Interviewer: The target is an ABM domain-containing protein from Gammaproteobacteria: MIKVIIERMIADGMESTYDEAIKNTLSAMVAAHGYVSGATYKDAKDSNHRVIITNWQSLQAWTTWSKSDERERVIGSIRPILTQPEKFTILTA

The starting nanobody, numbered sequentially along its chain, is: QLQLVESGGGLVQAGGSMRLSCAASRNVASLELGWHRQAPGKQRELVAKIYGGVTEYADSVKGRFTISRDNTKNTVYLQMNSLKVEDTAVYYCAAVDFEEFKGYWGQGTQVTVSS

Backbone model:
């Protein structure tokens, strides 16, 4: 089991648009093979710094999802809202 | 915790119809509900989903399949018409809780379409 931390920086004024768009990405991600669980958070010092903590059965499961056509399809509505590329941190116990 | 139990699968001739049901162990009104399928040797794929009155279908089933829900019975349905051999798969009920960031899956029900 591994943990993947996803960090996103939302453009100022785009918060409601992001909150709606993320539902499609969540719907697709929870259906991915090997997804276990997750939660989304706001940075207490910057609510436009969004952090998603996810758990996956294996690195292969995350890698397959992260490079999938399905992820690429759903992330397209989020990328224009971000001020910089997503950051991923992959953790093992 | 949410448990999902599918029923209604079985053997059907091509061109026929079948209705799948999925019973949930608790209220599902606020959840996204859906059906996925996995054919032998293939990846699991979305068939249909419903959230807030909005439905979405895979292109391969549009016009033939209909997803619906009955929140008073905590049940989601898949009406499958004009069935093709290619629709043969294990069909899985799914739910997504956007507030908890969590997905739920049933055990699956076999649908076999014979020529």

Designer: All structures and outcomes here are computed predictions, with no experimental measurement behind them.

Interviewer: What does Leu31Tyr/Phe101Val/Gly103Ala do, in the binder's CDR1 and CDR3 loops?

Designer: It gives a far better predicted binder and becomes the template, the design that changes build on and are compared with. Phe101 lies against target Leu26, Met29, Gly38, Ala39, Thr40 and Ile52. Val101 keeps only Gly38 and Ala39, plus the backbone hydrogen bond to target Tyr35. Ala103 adds a methyl against target Val30, which glycine only grazes, while binder position 31 makes no lasting contact either way. This round cannot apportion the credit.

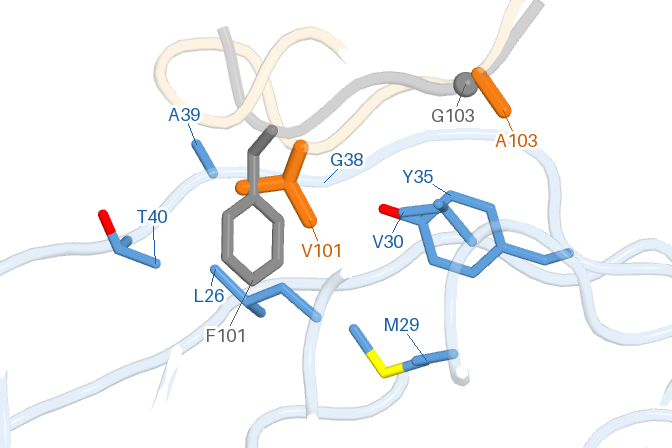
Phe101Val/Gly103Ala is shown with old side chains gray, new ones orange and target residues, including Val30, Tyr35 and Gly38, blue. Dashes in these pictures mark polar contacts in a single prediction; the text goes by what most predictions agree on, which may be fewer bonds.

Interviewer: And Ala103Val, in CDR3?

Designer: That is predicted to bind far more weakly. Both residues rest on target Val30, so the contacts don't explain it; perhaps a branched side chain is too bulky here.

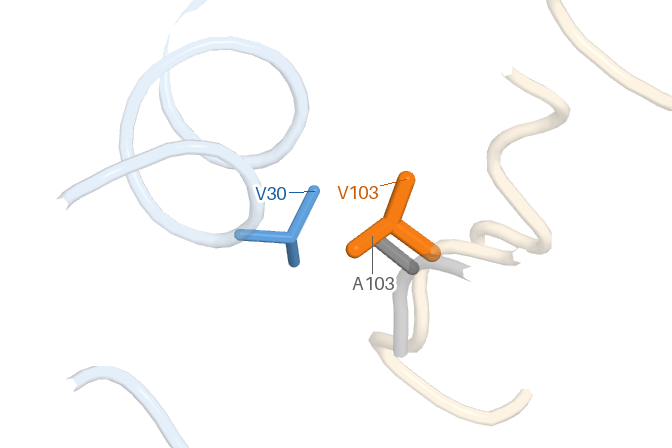
Ala103Val is shown beside target Val30.

Interviewer: What about Lys49Met, in CDR2?

Designer: It is a poorer predicted binder. Lysine's amino group hydrogen-bonds to Asn24 and Ser27 on a target helix. Methionine has similar length but no such donor and merely brushes Ser27, so the lost bonds probably matter.

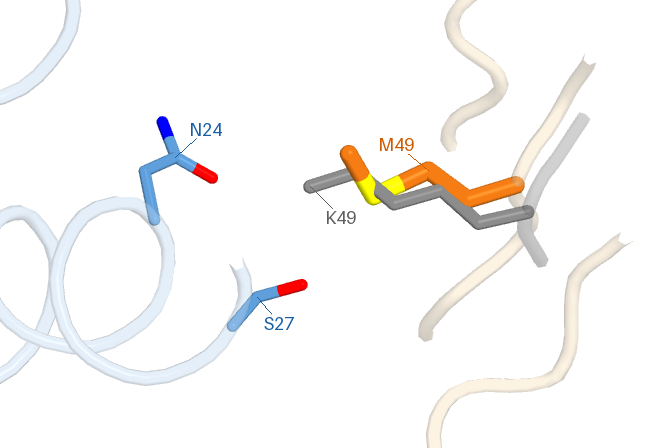
Lys49Met appears with target Asn24 and Ser27.

Interviewer: How does Phe98Tyr fare, in CDR3?

Designer: Predicted binding is much weaker. Phenylalanine sits against target Lys23, Leu26 and Ser27, and tyrosine loses Ser27. Its added hydroxyl may be hard to accommodate against the helix.

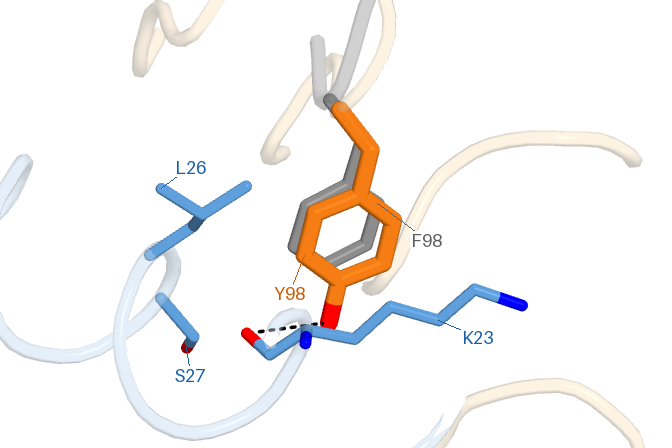
Phe98Tyr is drawn with target Lys23, Leu26 and Ser27.

Interviewer: And Glu32Leu/Phe98Tyr/Ala103Val, spanning CDR1 and CDR3?

Designer: This is a far poorer predicted binder, with no reliable placement on the target. Leucine cannot make Glu32's hydrogen bond to target Ser27, but the other two changes each hurt alone, so its share is unknown.

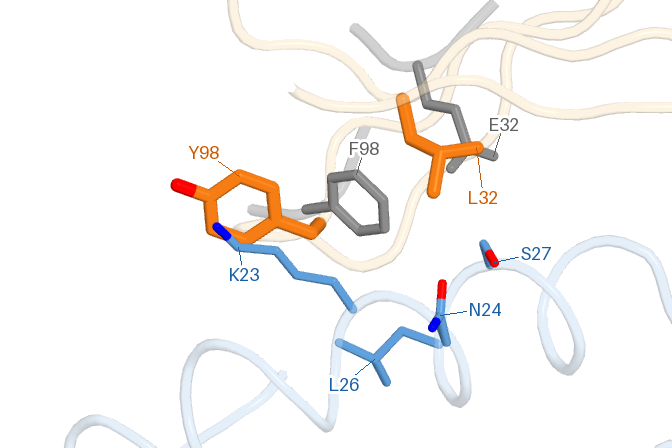
Glu32Leu/Phe98Tyr appears with target Lys23, Asn24, Leu26 and Ser27.

Interviewer: What about Val96Ile/Phe98Trp/Val101Ala, all in CDR3?

Designer: It is expected to bind far more weakly. In the template, these residues meet target Val30, the helix around Leu26 and the strand at Gly38, respectively. The variant's position is too uncertain to say what replaces those contacts.

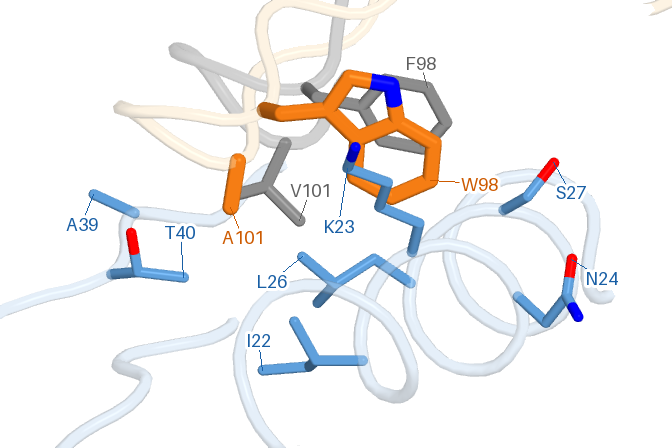
Phe98Trp/Val101Ala is shown with target residues including Lys23, Leu26 and Ala39.

Interviewer: And Phe98Trp/Glu100Val/Val101Ile, in the same loop?

Designer: Again a much poorer predicted binder, without a trustworthy docking arrangement. Glu100 only skims target Gly38, whereas the other two changes enlarge residues already seated on the target. Crowding is plausible, but no single change can be blamed.

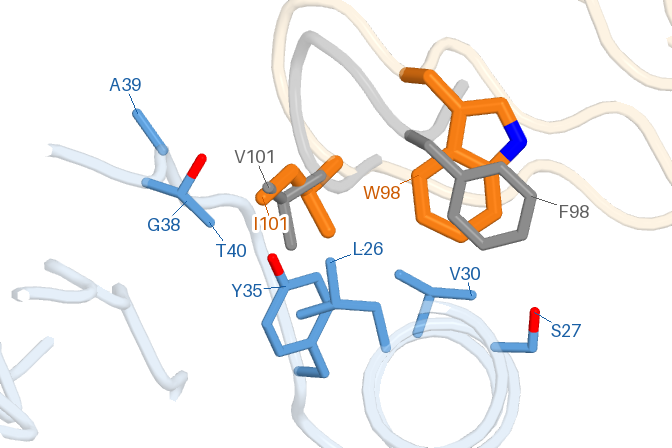
Phe98Trp/Val101Ile appears with target residues including Leu26, Tyr35 and Gly38.

Interviewer: What does Asp97Ser do, in CDR3?

Designer: It is predicted to bind more tightly and joins the template. Neither residue holds a contact with the target, so the contacts offer no explanation. Removing a negative charge might influence the loop's shape.

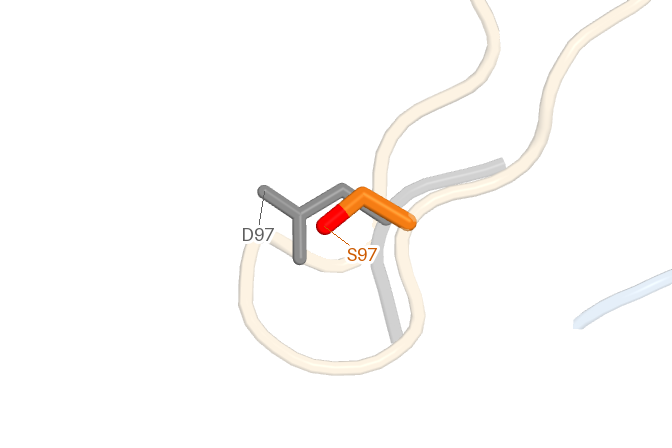
Asp97Ser is shown with no target residue near enough to draw.

Interviewer: And next door, Phe98Ile?

Designer: That makes a poorer predicted binder. Isoleucine still meets target Lys23, Leu26 and Ser27, and binder Val96 gains contact with Ser27. A flat ring may fit this surface better than a branched chain.

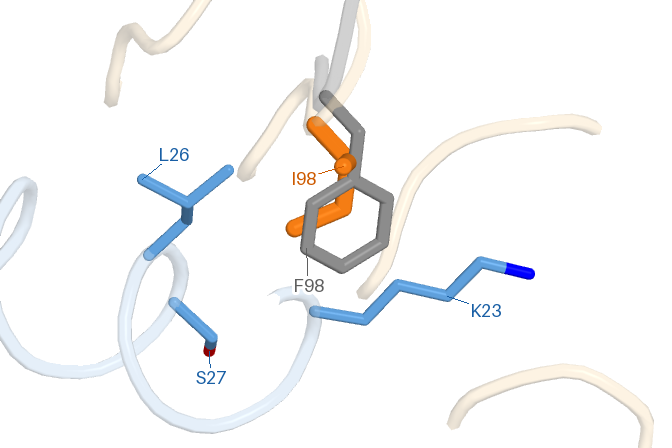
Phe98Ile is drawn beside target Lys23, Leu26 and Ser27.

Interviewer: How about Ala29Gly/Glu56Asp/Val101Phe, one change in each CDR?

Designer: The combination is predicted to bind far more weakly. Binder position 29 has no stable contact either way, and Asp56 retains the salt bridge to target Arg73. Phe101 adds target Leu26, Met29 and Ile52, while binder Lys49 loses its hydrogen bond to target Ser27. The larger ring might shift the binder, though this round cannot isolate that.

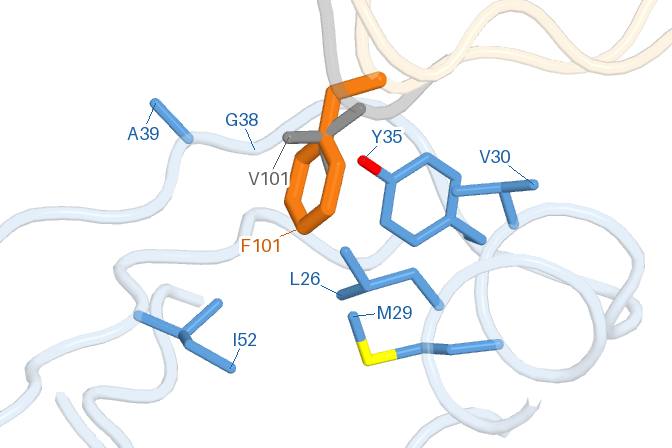
Val101Phe appears with target residues including Leu26, Met29 and Ile52.

Interviewer: And Glu56Met, in CDR2?

Designer: Predicted binding is about the same, so the template stays. The salt bridge to target Arg73 gives way to glancing contacts with Asn24 and Arg73. That charge pair seems to contribute little, as is common when water competes for both partners.

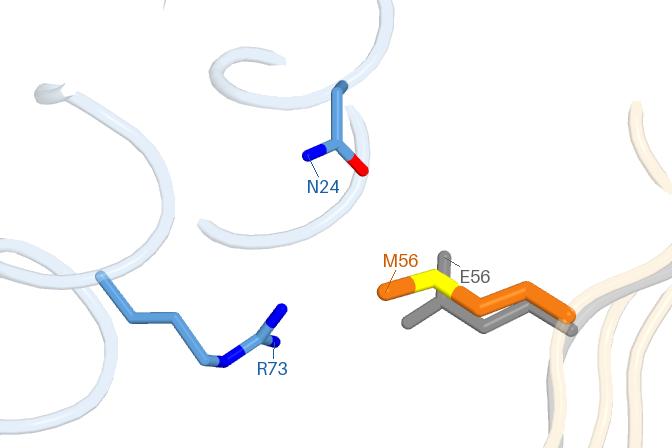
Glu56Met is shown with target Asn24 and Arg73.

Interviewer: What happens with Phe98Lys?

Designer: It is a far poorer predicted binder. The ring against target Lys23, Leu26 and Ser27 is gone, and no dependable pose emerges. A flexible, positive side chain probably suits neither hydrophobic Leu26 nor positive Lys23.

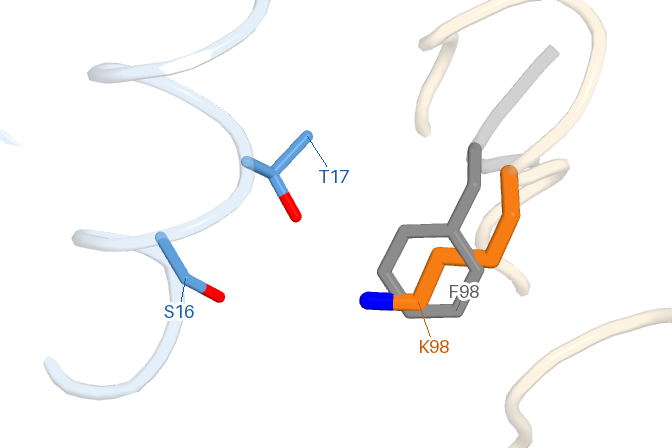
Phe98Lys appears near target Ser16 and Thr17, with the old binder laid onto the new pose.

Interviewer: And Glu56Asp alone?

Designer: Expected binding is essentially unchanged, and Glu56 stays. Here the shorter acid loses the salt bridge to target Arg73 and finds no regular partner, again suggesting that the bridge is dispensable.

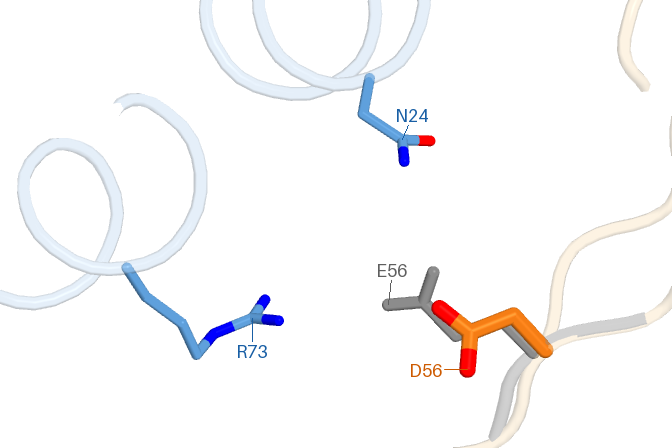
Glu56Asp is drawn with target Asn24 and Arg73.

Interviewer: What about Val101Phe alone?

Designer: It is predicted to bind far more weakly. Phenylalanine keeps valine's contacts with target Tyr35, Gly38 and Ala39 and adds Leu26, Met29 and Ile52. Touching more need not mean fitting better: the ring may strain the loop's position against the target strand. This reversal suggests that Phe101Val contributes to the first round's gain.

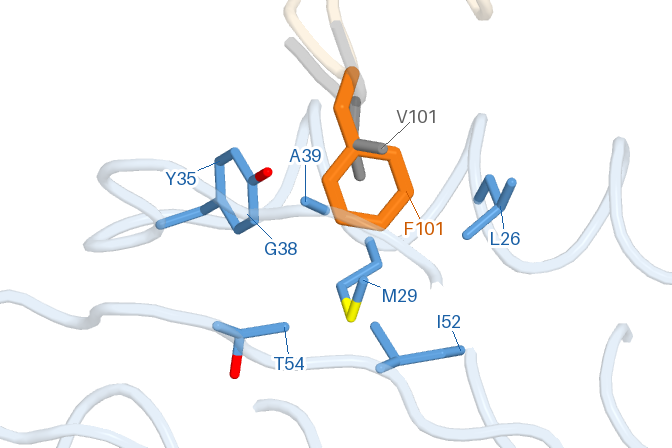
Val101Phe is shown among target residues including Leu26, Tyr35 and Ile52.

Interviewer: And Tyr51Asp/Val101Trp/Lys102Arg, across CDR2 and CDR3?

Designer: The result is a much poorer predicted binder. Asp51 loses tyrosine's contact with target Lys23, and Arg102, like lysine, hardly reaches target Val30. Trp101 spreads onto target Leu26, Met29, Thr40 and Ile52, while binder Phe98 loses target Ser27. Bulk at binder position 101 is again a suspect, though losing Tyr51 could also matter.

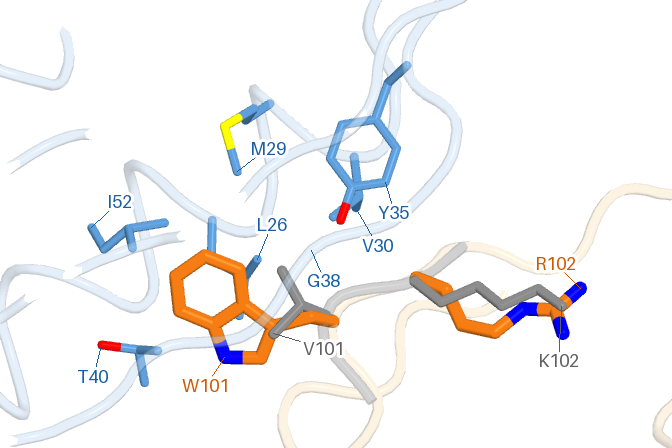
Val101Trp/Lys102Arg appears with target residues including Leu26, Val30 and Ile52.

Interviewer: What does Glu32Phe do, in CDR1?

Designer: Modelled binding becomes far weaker. The hydrogen bond to target Ser27 is traded for a ring against Lys23, Asn24 and Ser27. Binder Val96 gains contact with Ser27 as Phe98 loses it, and binder Lys49 ends up near the similarly positive target Arg73. This polar patch seems to prefer a hydrogen-bonding partner.

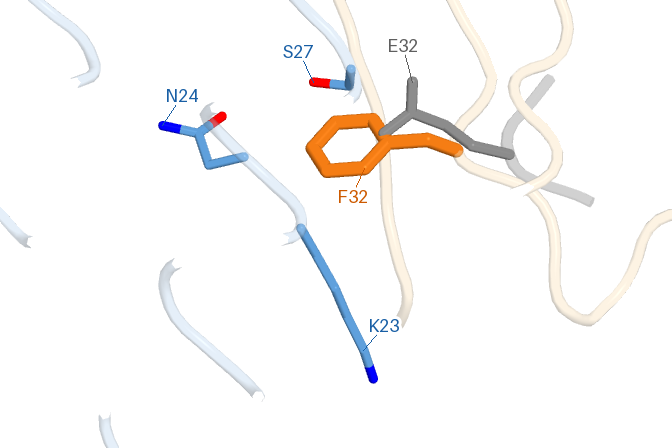
Glu32Phe is drawn beside target Lys23, Asn24 and Ser27.

Interviewer: And Tyr51Trp/Val96Leu/Lys102Met?

Designer: That is a far poorer predicted binder. Trp51 stays on target Lys23, Leu96 adds target Ser27 to Val30, and Met102 brushes target Val36 as well as Val30. No lost contact explains the drop.

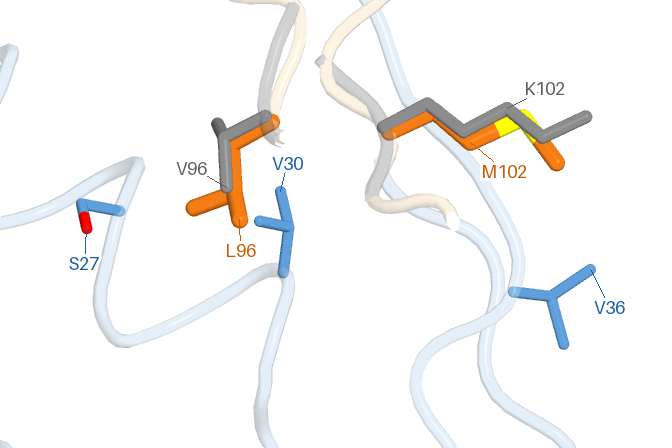
Val96Leu/Lys102Met is shown with target Ser27, Val30 and Val36.

Interviewer: How does Tyr51Gln/Val96Leu/Phe98His fare?

Designer: It is predicted to bind much more weakly. Gln51 lets go of target Lys23, and Leu96 extends beyond target Val30 to Ser27 and Ala31. His98 loses target Ser27, as does binder Lys49, which now lies near target Arg73. Leucine might displace its neighbors, but the effects cannot be separated.

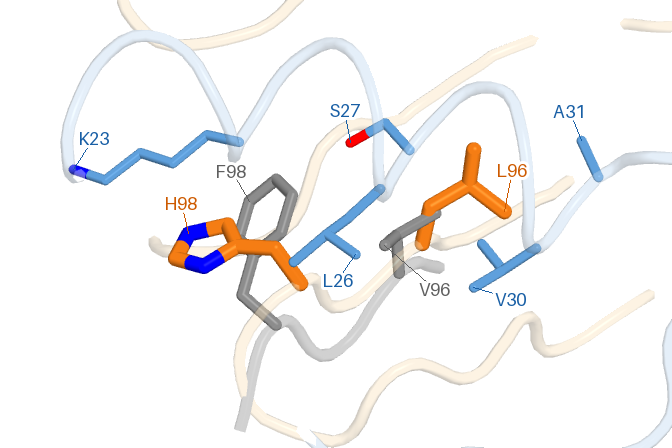
Val96Leu/Phe98His appears with target Lys23, Leu26, Ser27, Val30 and Ala31.

Interviewer: And Lys102Arg by itself?

Designer: Predicted binding is much the same, so the template is kept. Both residues are positive and only graze target Val30, with arginine also skimming target Tyr35. This swap is therefore unlikely to explain the drop with Tyr51Asp/Val101Trp/Lys102Arg.

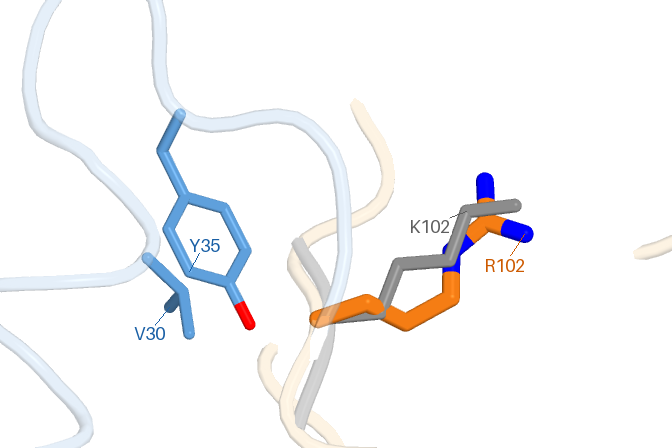
Lys102Arg is drawn with target Val30 and Tyr35.

Interviewer: Which design comes out best overall?

Designer: The one carrying Leu31Tyr/Asp97Ser/Phe101Val/Gly103Ala, a far better predicted binder than the start, with a confidently modelled interface. Its sequence is: QLQLVESGGGLVQAGGSMRLSCAASRNVASYELGWHRQAPGKQRELVAKIYGGVTEYADSVKGRFTISRDNTKNTVYLQMNSLKVEDTAVYYCAAVSFEEVKAYWGQGTQVTVSS

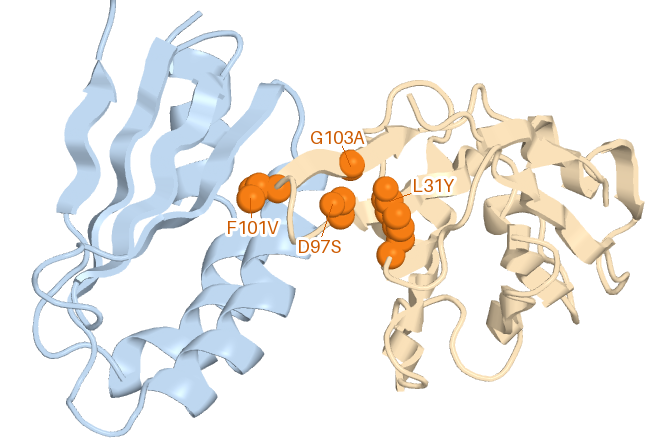
The final complex shows the target pale blue and the binder pale orange, with side chains that differ from the start as orange spheres.

Interviewer: So what does this target want from a binder?

Designer: The predictions favor a close fit along the target helix from Lys23 to Ala31 and the nearby strand. Binder Phe98 lies on target Lys23, Leu26 and Ser27, and tyrosine, isoleucine and lysine each do worse there. Binder Glu32 and Lys49 supply hydrogen bonds to target Ser27, with Lys49 also reaching Asn24.

Compact hydrophobic residues are favored nearby: binder Val101 against target Gly38 and Ala39, with a backbone bond to Tyr35, and binder Ala103 against target Val30. Binder Val96 and Tyr51 touch target Val30 and Lys23, respectively, and framework Arg44 and Trp105 meet target Ala31, but no round isolates their contributions. Serine is preferred to aspartate at binder position 97, while positions 56 and 102 tolerate the single changes tried.

The predictions argue against large rings at binder position 101, branching at 103, and hydrophobic replacements at 32 and 49, even when the new side chain touches more of the target.